The target is the NEAT domain of iron-regulated surface determinant protein H from Staphylococcus aureus.

Target sequence: TADNWRPIDFQMKNDKGERQFYHYASTVEPATVIFTKTGPIIELGLKTASTWKKFEVYEGDKKLPVELVSYDSDKDYAYIRFPVSNGTREVKIVSSIEYGENIHEDYDYTLMVFAQPITNNPDDYVD

Starting antibody Fv, numbered sequentially along each chain: VH: QVQLVQSGAEVKKPGASVKVSCKAFGYTFTDYNIHWVRQAPGQGLEWVGWILKYFGVANYAQKFQGRVTMTRDTSISTAYMELSRLRSDDTAVYYCARPRGSRASIDIWGQGTMVTVSS VL: DIQMTQSPSSVSASVGDRVTIACRASESVGNLLNWYQQRPGKAPQLLIYAASSLASGVPSRFSGSGSGTDFTLTINSLQPEDFATYYCQQRSKFYWTFGGGTKLEIK

Structure prediction before any mutation:
Amino acid sequence: TADNWRPIDFQMKNDKGERQFYHYASTVEPATVIFTKTGPIIELGLKTASTWKKFEVYEGDKKLPVELVSYDSDKDYAYIRFPVSNGTREVKIVSSIEYGENIHEDYDYTLMVFAQPITNNPDDYVD
Amino acid sequence: QVQLVQSGAEVKKPGASVKVSCKAFGYTFTDYNIHWVRQAPGQGLEWVGWILKYFGVANYAQKFQGRVTMTRDTSISTAYMELSRLRSDDTAVYYCARPRGSRASIDIWGQGTMVTVSS
Amino acid sequence: DIQMTQSPSSVSASVGDRVTIACRASESVGNLLNWYQQRPGKAPQLLIYAASSLASGVPSRFSGSGSGTDFTLTINSLQPEDFATYYCQQRSKFYWTFGGGTKLEIK
Repeated sequence: TADNWRPIDFQMKNDKGERQFYHYASTVEPATVIFTKTGPIIELGLKTASTWKKFEVYEGDKKLPVELVSYDSDKDYAYIRFPVSNGTREVKIVSSIEYGENIHEDYDYTLMVFAQPITNNPDDYVD
Repeated sequence: QVQLVQSGAEVKKPGASVKVSCKAFGYTFTDYNIHWVRQAPGQGLEWVGWILKYFGVANYAQKFQGRVTMTRDTSISTAYMELSRLRSDDTAVYYCARPRGSRASIDIWGQGTMVTVSS
Repeated sequence: DIQMTQSPSSVSASVGDRVTIACRASESVGNLLNWYQQRPGKAPQLLIYAASSLASGVPSRFSGSGSGTDFTLTINSLQPEDFATYYCQQRSKFYWTFGGGTKLEIK
């Protein structure tokens, strides 16, 4: 059978290495690694999709192409995809939110740290 | 001078479609979601749906699923609502509206667009 | 979907009267309940947000109260300009639902 994806756990950390509570609470865990001919792709669910003003993902200094692939309107979840390099342990998220009665927060550094290096081989994952 | 300006009144036959525009002025269009609310003559307010500020995806009230499409053109700060397979009970004033923040109360309403569906 | 029930559907009152309008949600909405005023021929205007907070420019004779499922809009010392229809609206979910409206007529 075609076995083209695996779940992947992650943590969210700020620039001091501390837990980034908002991003951890506002994303769907686990994420999904999708194995393709051109490399691994991460699919991540964003809770409260209506609150995001910006959600950019970087691998080092390289801004990754982020694609919206689905929206669960009952939950207000947006699912995005971005490719990563083989062996990647982490990506940087630059994001902004607006919620409630004109409350704005900008997050210029959040680190999404994968539970294991991301590879393009399902055999490297438990299951 | 924050305002939402809507396209003019429309008269349509049953079975046709209508596309209402809503242009934003005086604020950054992509900072706010846009809601659509309608009101039939002499009736109450009815939420039609909304389009999200960043992702540009829409969510519709169940009653309108399959007949409504909400889109936008961020380059001209304009939102659109298209309603298809019109019937006489779609006759209403259609409003676009901006909330104060995401999932917050509405603070800016467009002037409304009357859509009349008659044979 | 959360259903919002307003009562009464209409009320006739005199200038100076105290008027109360009720709104009931079919499930808890916490304090995420708004009130709108709509004068004839005009777009609605936000009156009260978060159940009890007055929107900018709204006279202090208006007040809101309640939480959970039961909410009340009160107008103290009714004025001629308060002739309008009033709607409650829940925003606890991404979708919105409005009450059926209460038409206030001034004698």

All structures, and all judgments of whether binding rises, falls or holds, are computed rather than measured.

## Trial 1: H:D31H, H:Y32F, H:R103K

In the starting design, the first reference, heavy-chain H:Asp31 forms a salt bridge with target Lys53 (target residues carry no prefix). H:Tyr32 grazes Asn102, and H:Arg103 grazes Thr48. If these replacements are made, predicted binding is far poorer. No reliable pose emerges, so the cause is unclear, though losing the acid beside Lys53 may contribute.

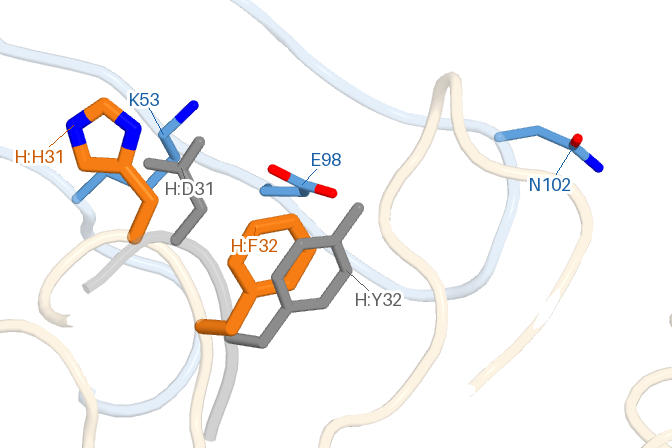
H:D31H and H:Y32F, with old side chains gray, new ones orange, and target Lys53, Glu98 and Asn102 blue. Throughout, dashed lines are the polar contacts of just the one model drawn; some don't hold up in repeat predictions, and the text doesn't count them.

## Trial 2: H:K53P

H:Lys53 hydrogen-bonds to the Ser50 and Thr51 backbones and pairs with Glu98. Introducing H:K53P probably lowers predicted affinity. Proline makes no lasting contact, the pose shifts, and the H:Asp31 salt bridge breaks. The rigid ring may distort CDR-H2.

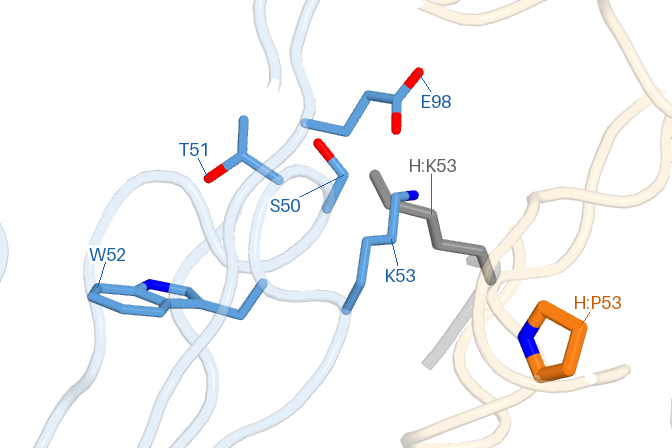
H:K53P beside target Ser50, Thr51 and Glu98.

## Trial 3: H:V57A, H:S102T, L:Y95R

H:Val57 touches Leu68 and Tyr71, H:Ser102 contacts Thr51 and Glu98, and light-chain L:Tyr95 has no consistent partner. This variant seems, in prediction, to bind slightly more strongly, and becomes the reference.

L:Arg95 hydrogen-bonds to Ser73 and pairs with Asp74, H:Thr102 adds bonds to the Ser50 and Gly100 backbones, and H:Ala57 keeps only Tyr71. The new charge pair plausibly helps, but the contributions cannot be separated.

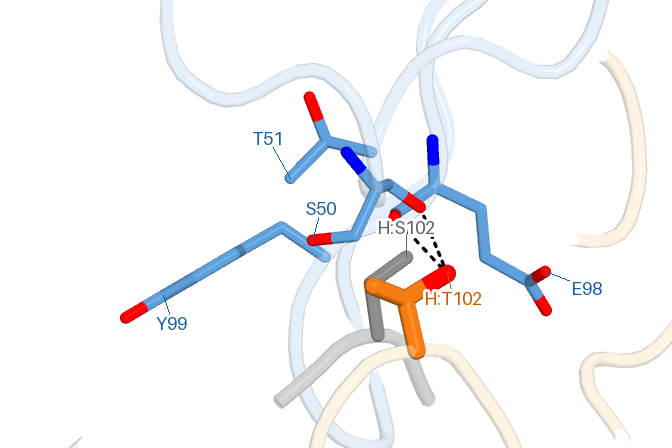
H:S102T beside target Ser50, Thr51 and Glu98.

## Trial 4: H:A57V, H:N59R

H:Ala57 rests on Tyr71, and H:Asn59 hydrogen-bonds to the Ser73 backbone. With both replacements, predicted binding weakens greatly. The complex cannot be placed with confidence; two larger side chains may crowd this patch.

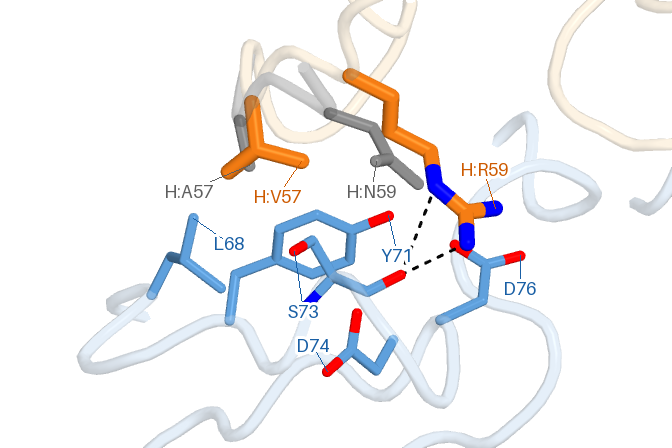
H:A57V and H:N59R near target Leu68, Tyr71 and Ser73.

## Trial 5: H:F55W

H:Phe55 occupies a hydrophobic pocket of Leu46, Ala49, Trp52, Leu68, Ala78 and Ile80. In the modelled complex, the H:F55W variant binds about as favorably as the reference, which stays. The indole reaches target Phe55 and Val66 but leaves Trp52 and Ala78, apparently an even trade.

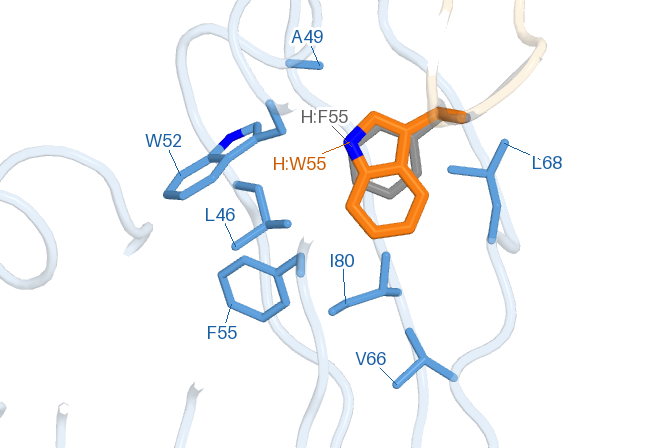
H:F55W among target Leu46, Trp52, Phe55 and Val66.

## Trial 6: H:L52I, L:S53T

H:Leu52 lies against Ala49, Ser50 and Tyr71, while L:Ser53 has no regular target contact. With both applied, binding is expected to be maintained, and neither is kept. Isoleucine covers the same three residues and L:Thr53 engages nothing, consistent with two conservative changes.

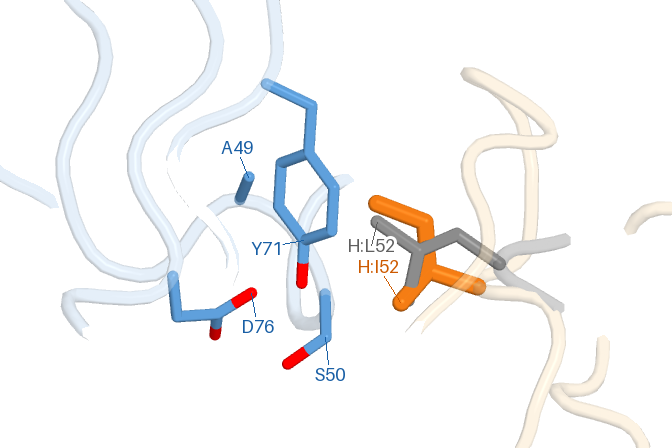
H:L52I beside target Ala49, Ser50 and Tyr71.

## Trial 7: H:D31Q, H:R100L

H:Asp31 and H:Arg100 form salt bridges with Lys53 and Glu101, respectively. If both replacements are made, predicted binding is probably poorer. Glutamine hydrogen-bonds to Lys53 and leucine leans on Asn102, but these neutral contacts may not repay two lost charge pairs.

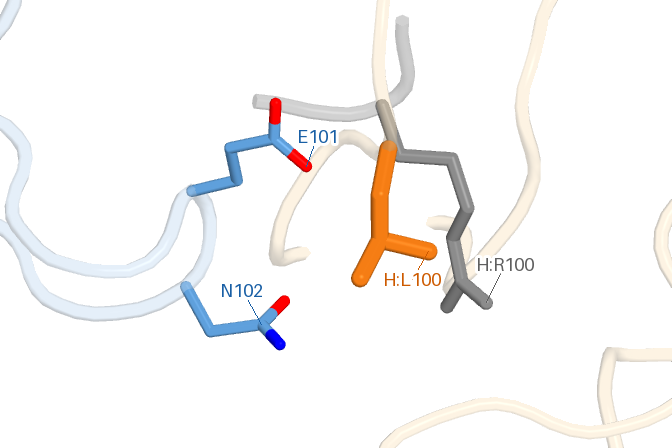
H:R100L beside target Glu101 and Asn102.

## Trial 8: L:F94H

L:Phe94 lies against Lys75 and Asp76. Introducing L:F94H probably lowers computed affinity. Histidine keeps both contacts and bonds to the Ser73 and Asp74 backbones, but H:Asp31 loses its salt bridge and H:Tyr54 its packing against target Phe55. Those losses may outweigh the local gains.

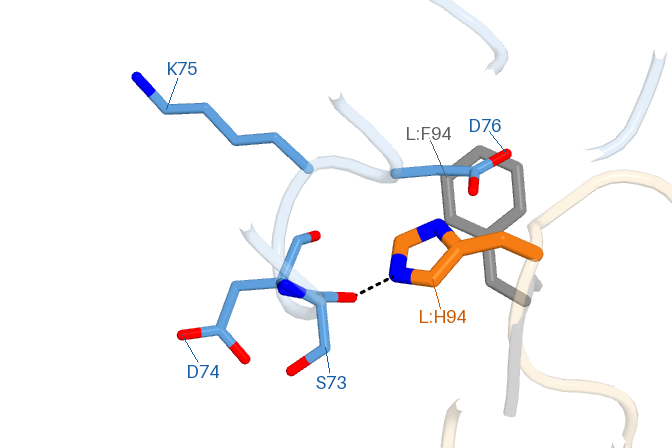
L:F94H beside target Ser73, Asp74, Lys75 and Asp76.

## Trial 9: H:F55W, L:F94L

H:Phe55 sits in the hydrophobic pocket, and L:Phe94 against Lys75 and Asp76. The double variant is predicted to bind more strongly, and becomes the reference.

H:Trp55 now reaches target Phe55 and Val66 while retaining Trp52 and Ala78. L:Leu94 touches only Asp76, which gains a salt bridge from H:Arg103. Since H:F55W alone is neutral, the smaller leucine appears to matter, either by itself or by letting the indole settle.

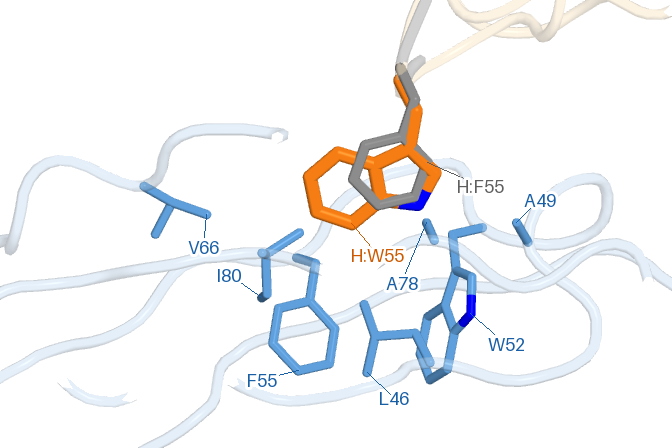
H:F55W among target Trp52, Phe55, Val66 and Ala78.

## Trial 10: H:A57V

H:Ala57 touches Tyr71. With H:A57V, modelled binding weakens. Valine still meets Tyr71, but H:Leu52 loses Ala49 and Tyr71, and H:Lys53 loses its bond to Ser50. The branched side chain seems to push its CDR-H2 neighbours off the target.

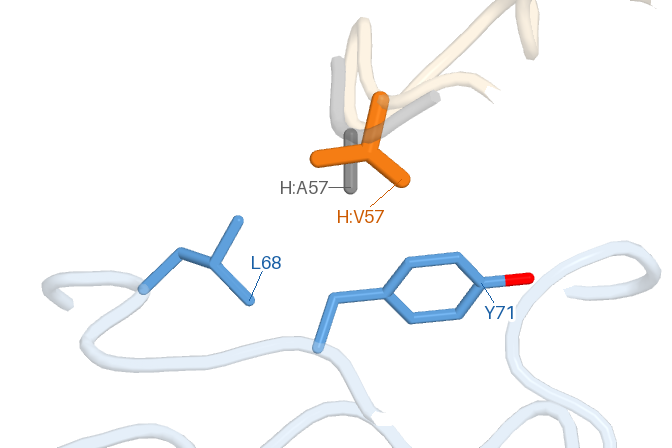
H:A57V beside target Leu68 and Tyr71.

## Trial 11: H:L52I

H:Leu52 contacts Ala49, Ser50 and Tyr71. In the computed complex, the H:L52I variant binds more favorably, and becomes the reference. Isoleucine keeps the same partners, while H:Lys53 gains a bond to the Glu98 backbone. The contrast with trial 6 may reflect the presence of H:Trp55 and L:Leu94, or the absence of L:S53T.

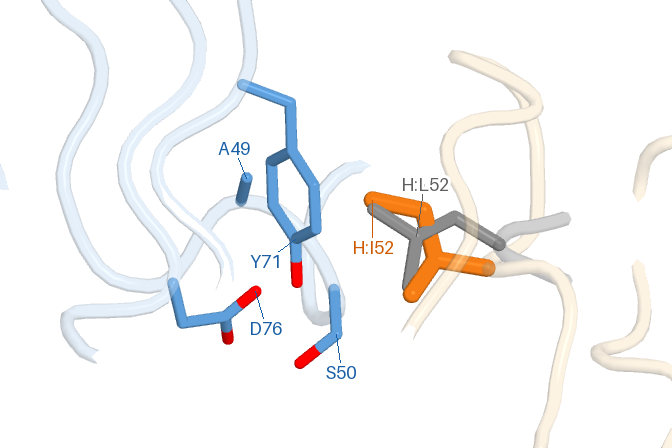
H:L52I with target Ala49, Ser50 and Tyr71.

## Trial 12: H:A57V, H:A104S

H:Ala57 touches Tyr71, and H:Ala104 touches Glu101. With both replacements applied, binding is expected to be reduced. Valine adds Leu68 and serine hydrogen-bonds to Glu101, so the local contacts do not explain the decline. Trial 10 makes valine the likelier cause.

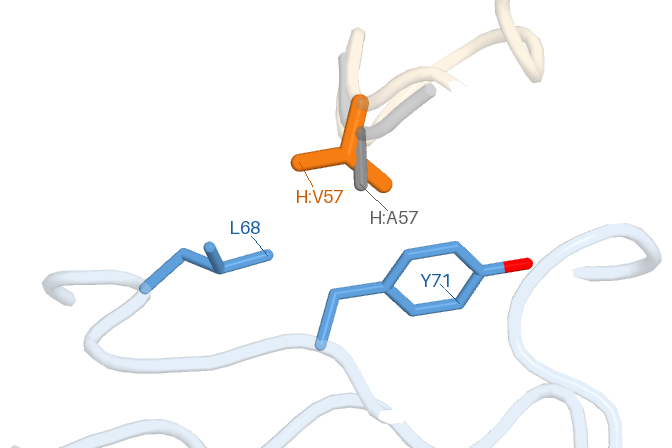
H:A57V with target Leu68 and Tyr71.

## Trial 13: H:W55F, H:G101Y

H:Trp55 fills the pocket, while H:Gly101 only brushes Glu98 and Gly100. If both are replaced, predicted binding is poorer. Phenylalanine gives up target Ala49, Phe55 and Val66 for Trp52 and Ala78. Tyrosine meets Gly100 and Glu101, while H:Thr102 loses its hold on Glu98. A less filled pocket, a displaced CDR-H3 or both could be responsible.

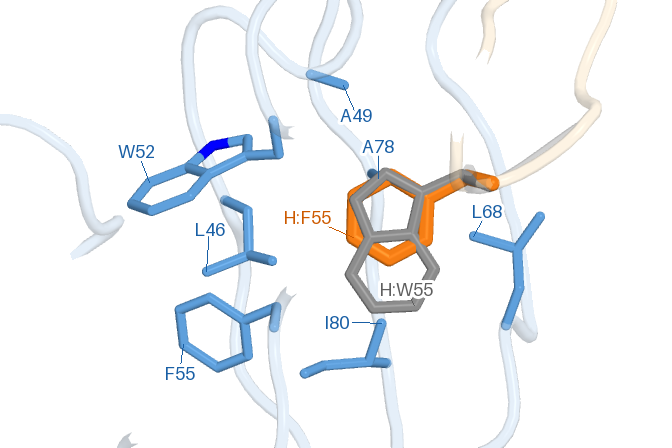
H:W55F among target Ala49, Trp52, Phe55 and Ala78.

## Trial 14: H:K53I

H:Lys53 pairs with Glu98, bonds to the Ser50 and Glu98 backbones, and touches target Thr51 and Lys53. Introducing H:K53I slightly raises predicted affinity, giving a new reference.

Isoleucine has no persistent target contact, but H:Trp55 gains a bond to the Ala49 backbone. Lysine's polar contacts may barely cover the cost of shedding water. Proline's result in trial 2 therefore more likely reflects backbone restraint than lost charge.

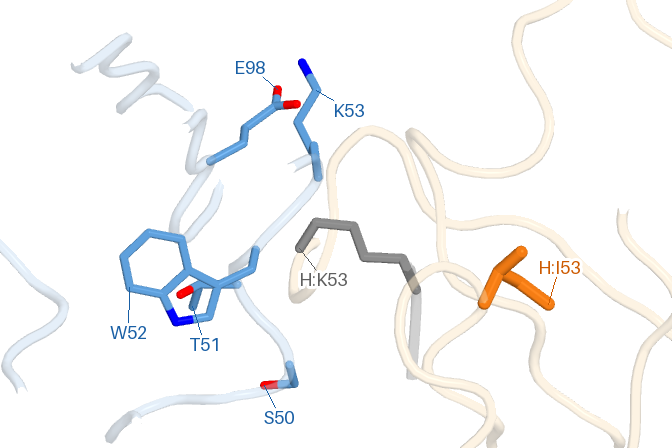
H:K53I near target Ser50, Lys53 and Glu98.

## Trial 15: H:R103F, H:I106Y

H:Arg103 pairs with Asp76, bonds to Ser50, and touches Thr51 and Tyr99; H:Ile106 has no stable target partner. The modelled variant seems to bind about as strongly as the reference, which stays. Phenylalanine retains only Tyr99, and tyrosine adds no contact. New bonds from H:Asn33 to Lys53 and H:Arg100 to Asn102 may compensate.

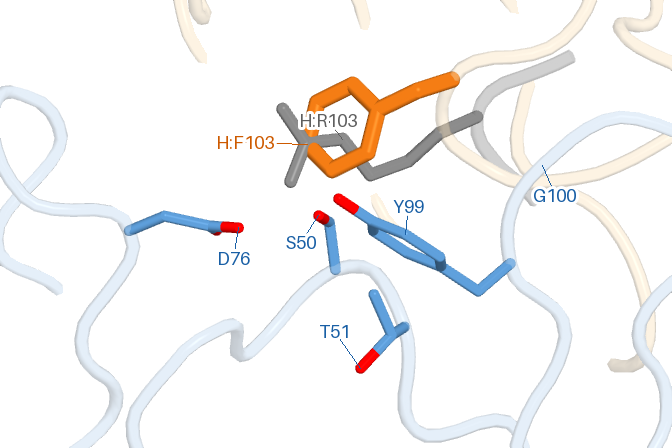
H:R103F near target Ser50, Asp76 and Tyr99.

## Trial 16: L:L32G

L:Leu32 makes no sustained target contact. With L:L32G, predicted binding holds steady, and the reference is unchanged. Glycine is equally unengaged, which probably explains the tolerance, although L:Arg91 loses its salt bridge to Glu101.

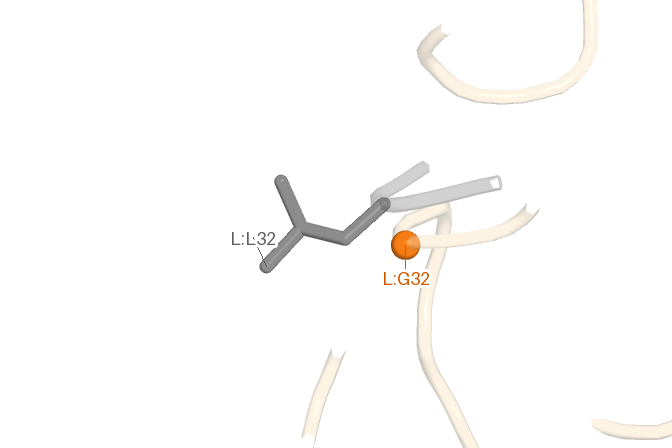
L:L32G, with no target residue near enough to draw.

## Trial 17: H:Y54Q

H:Tyr54 lies along target Lys53, Lys54 and Phe55, bonding to the Phe55 backbone. In the modelled complex, the H:Y54Q variant binds less favorably than the reference. Glutamine bonds to the Lys54 and Phe55 backbones but leaves Lys53, and H:Ile52 loses Ala49. An extra hydrogen bond apparently cannot replace the ring's broad surface.

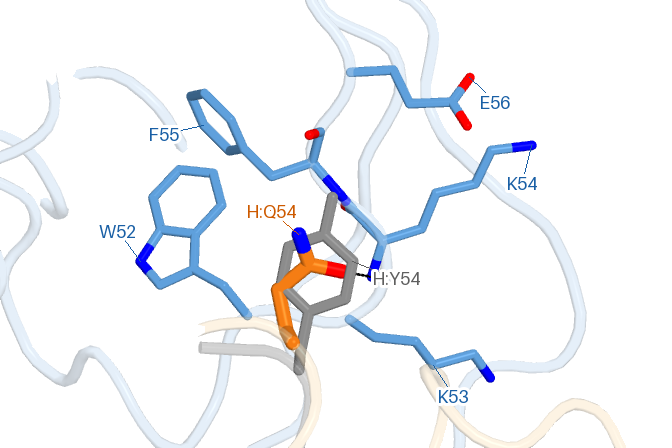
H:Y54Q beside target Lys53, Lys54 and Phe55.

## What the predictions favor

The best design is the trial 14 variant, predicted to bind far better than the start. It carries H:L52I, H:K53I, H:F55W, H:V57A, H:S102T, L:F94L and L:Y95R.

Final sequence: VH: QVQLVQSGAEVKKPGASVKVSCKAFGYTFTDYNIHWVRQAPGQGLEWVGWIIIYWGAANYAQKFQGRVTMTRDTSISTAYMELSRLRSDDTAVYYCARPRGTRASIDIWGQGTMVTVSS VL: DIQMTQSPSSVSASVGDRVTIACRASESVGNLLNWYQQRPGKAPQLLIYAASSLASGVPSRFSGSGSGTDFTLTINSLQPEDFATYYCQQRSKLRWTFGGGTKLEIK

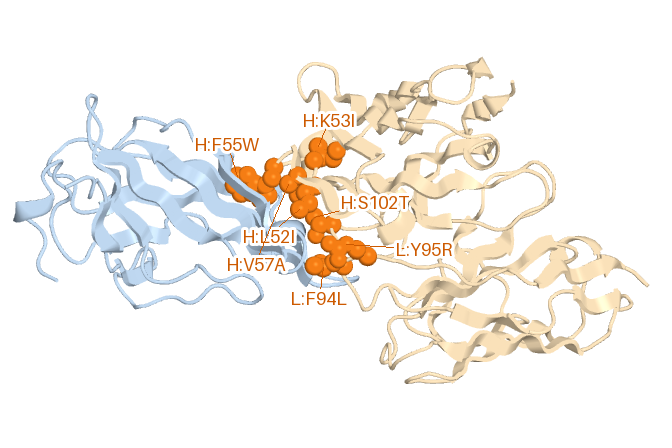
The final complex, with the target pale blue, the binder pale orange and the changed side chains as orange spheres.

The predictions favor a hydrophobic CDR-H2 anchor. H:Trp55 fills the pocket around Leu46, Leu68 and Ile80, with a gain seen when L:Leu94 accompanies it. Around it, they favor aromatic H:Tyr54 along target residues 53 to 55, H:Ile52 against Ala49 and Tyr71, and a small H:Ala57. Position H:53 needs no charge.

Polar contacts surround this anchor. H:Arg100 and L:Arg91 meet Glu101, L:Arg95 meets Asp74, and the apparently more dispensable H:Arg103 meets Asp76. H:Asp31 sits by Lys53, while H:Asn59 and H:Thr102 bond to the Ser73 and Glu98 backbones.

The predictions disfavor valine at H:57, glutamine at H:54, and probably proline at H:53 and histidine at L:94. Combinations that remove H:Asp31 or enlarge H:Asn59 or H:Gly101 also fare worse, though those replacements are never isolated. Added hydrogen bonds seem to offer little when they cost packing elsewhere.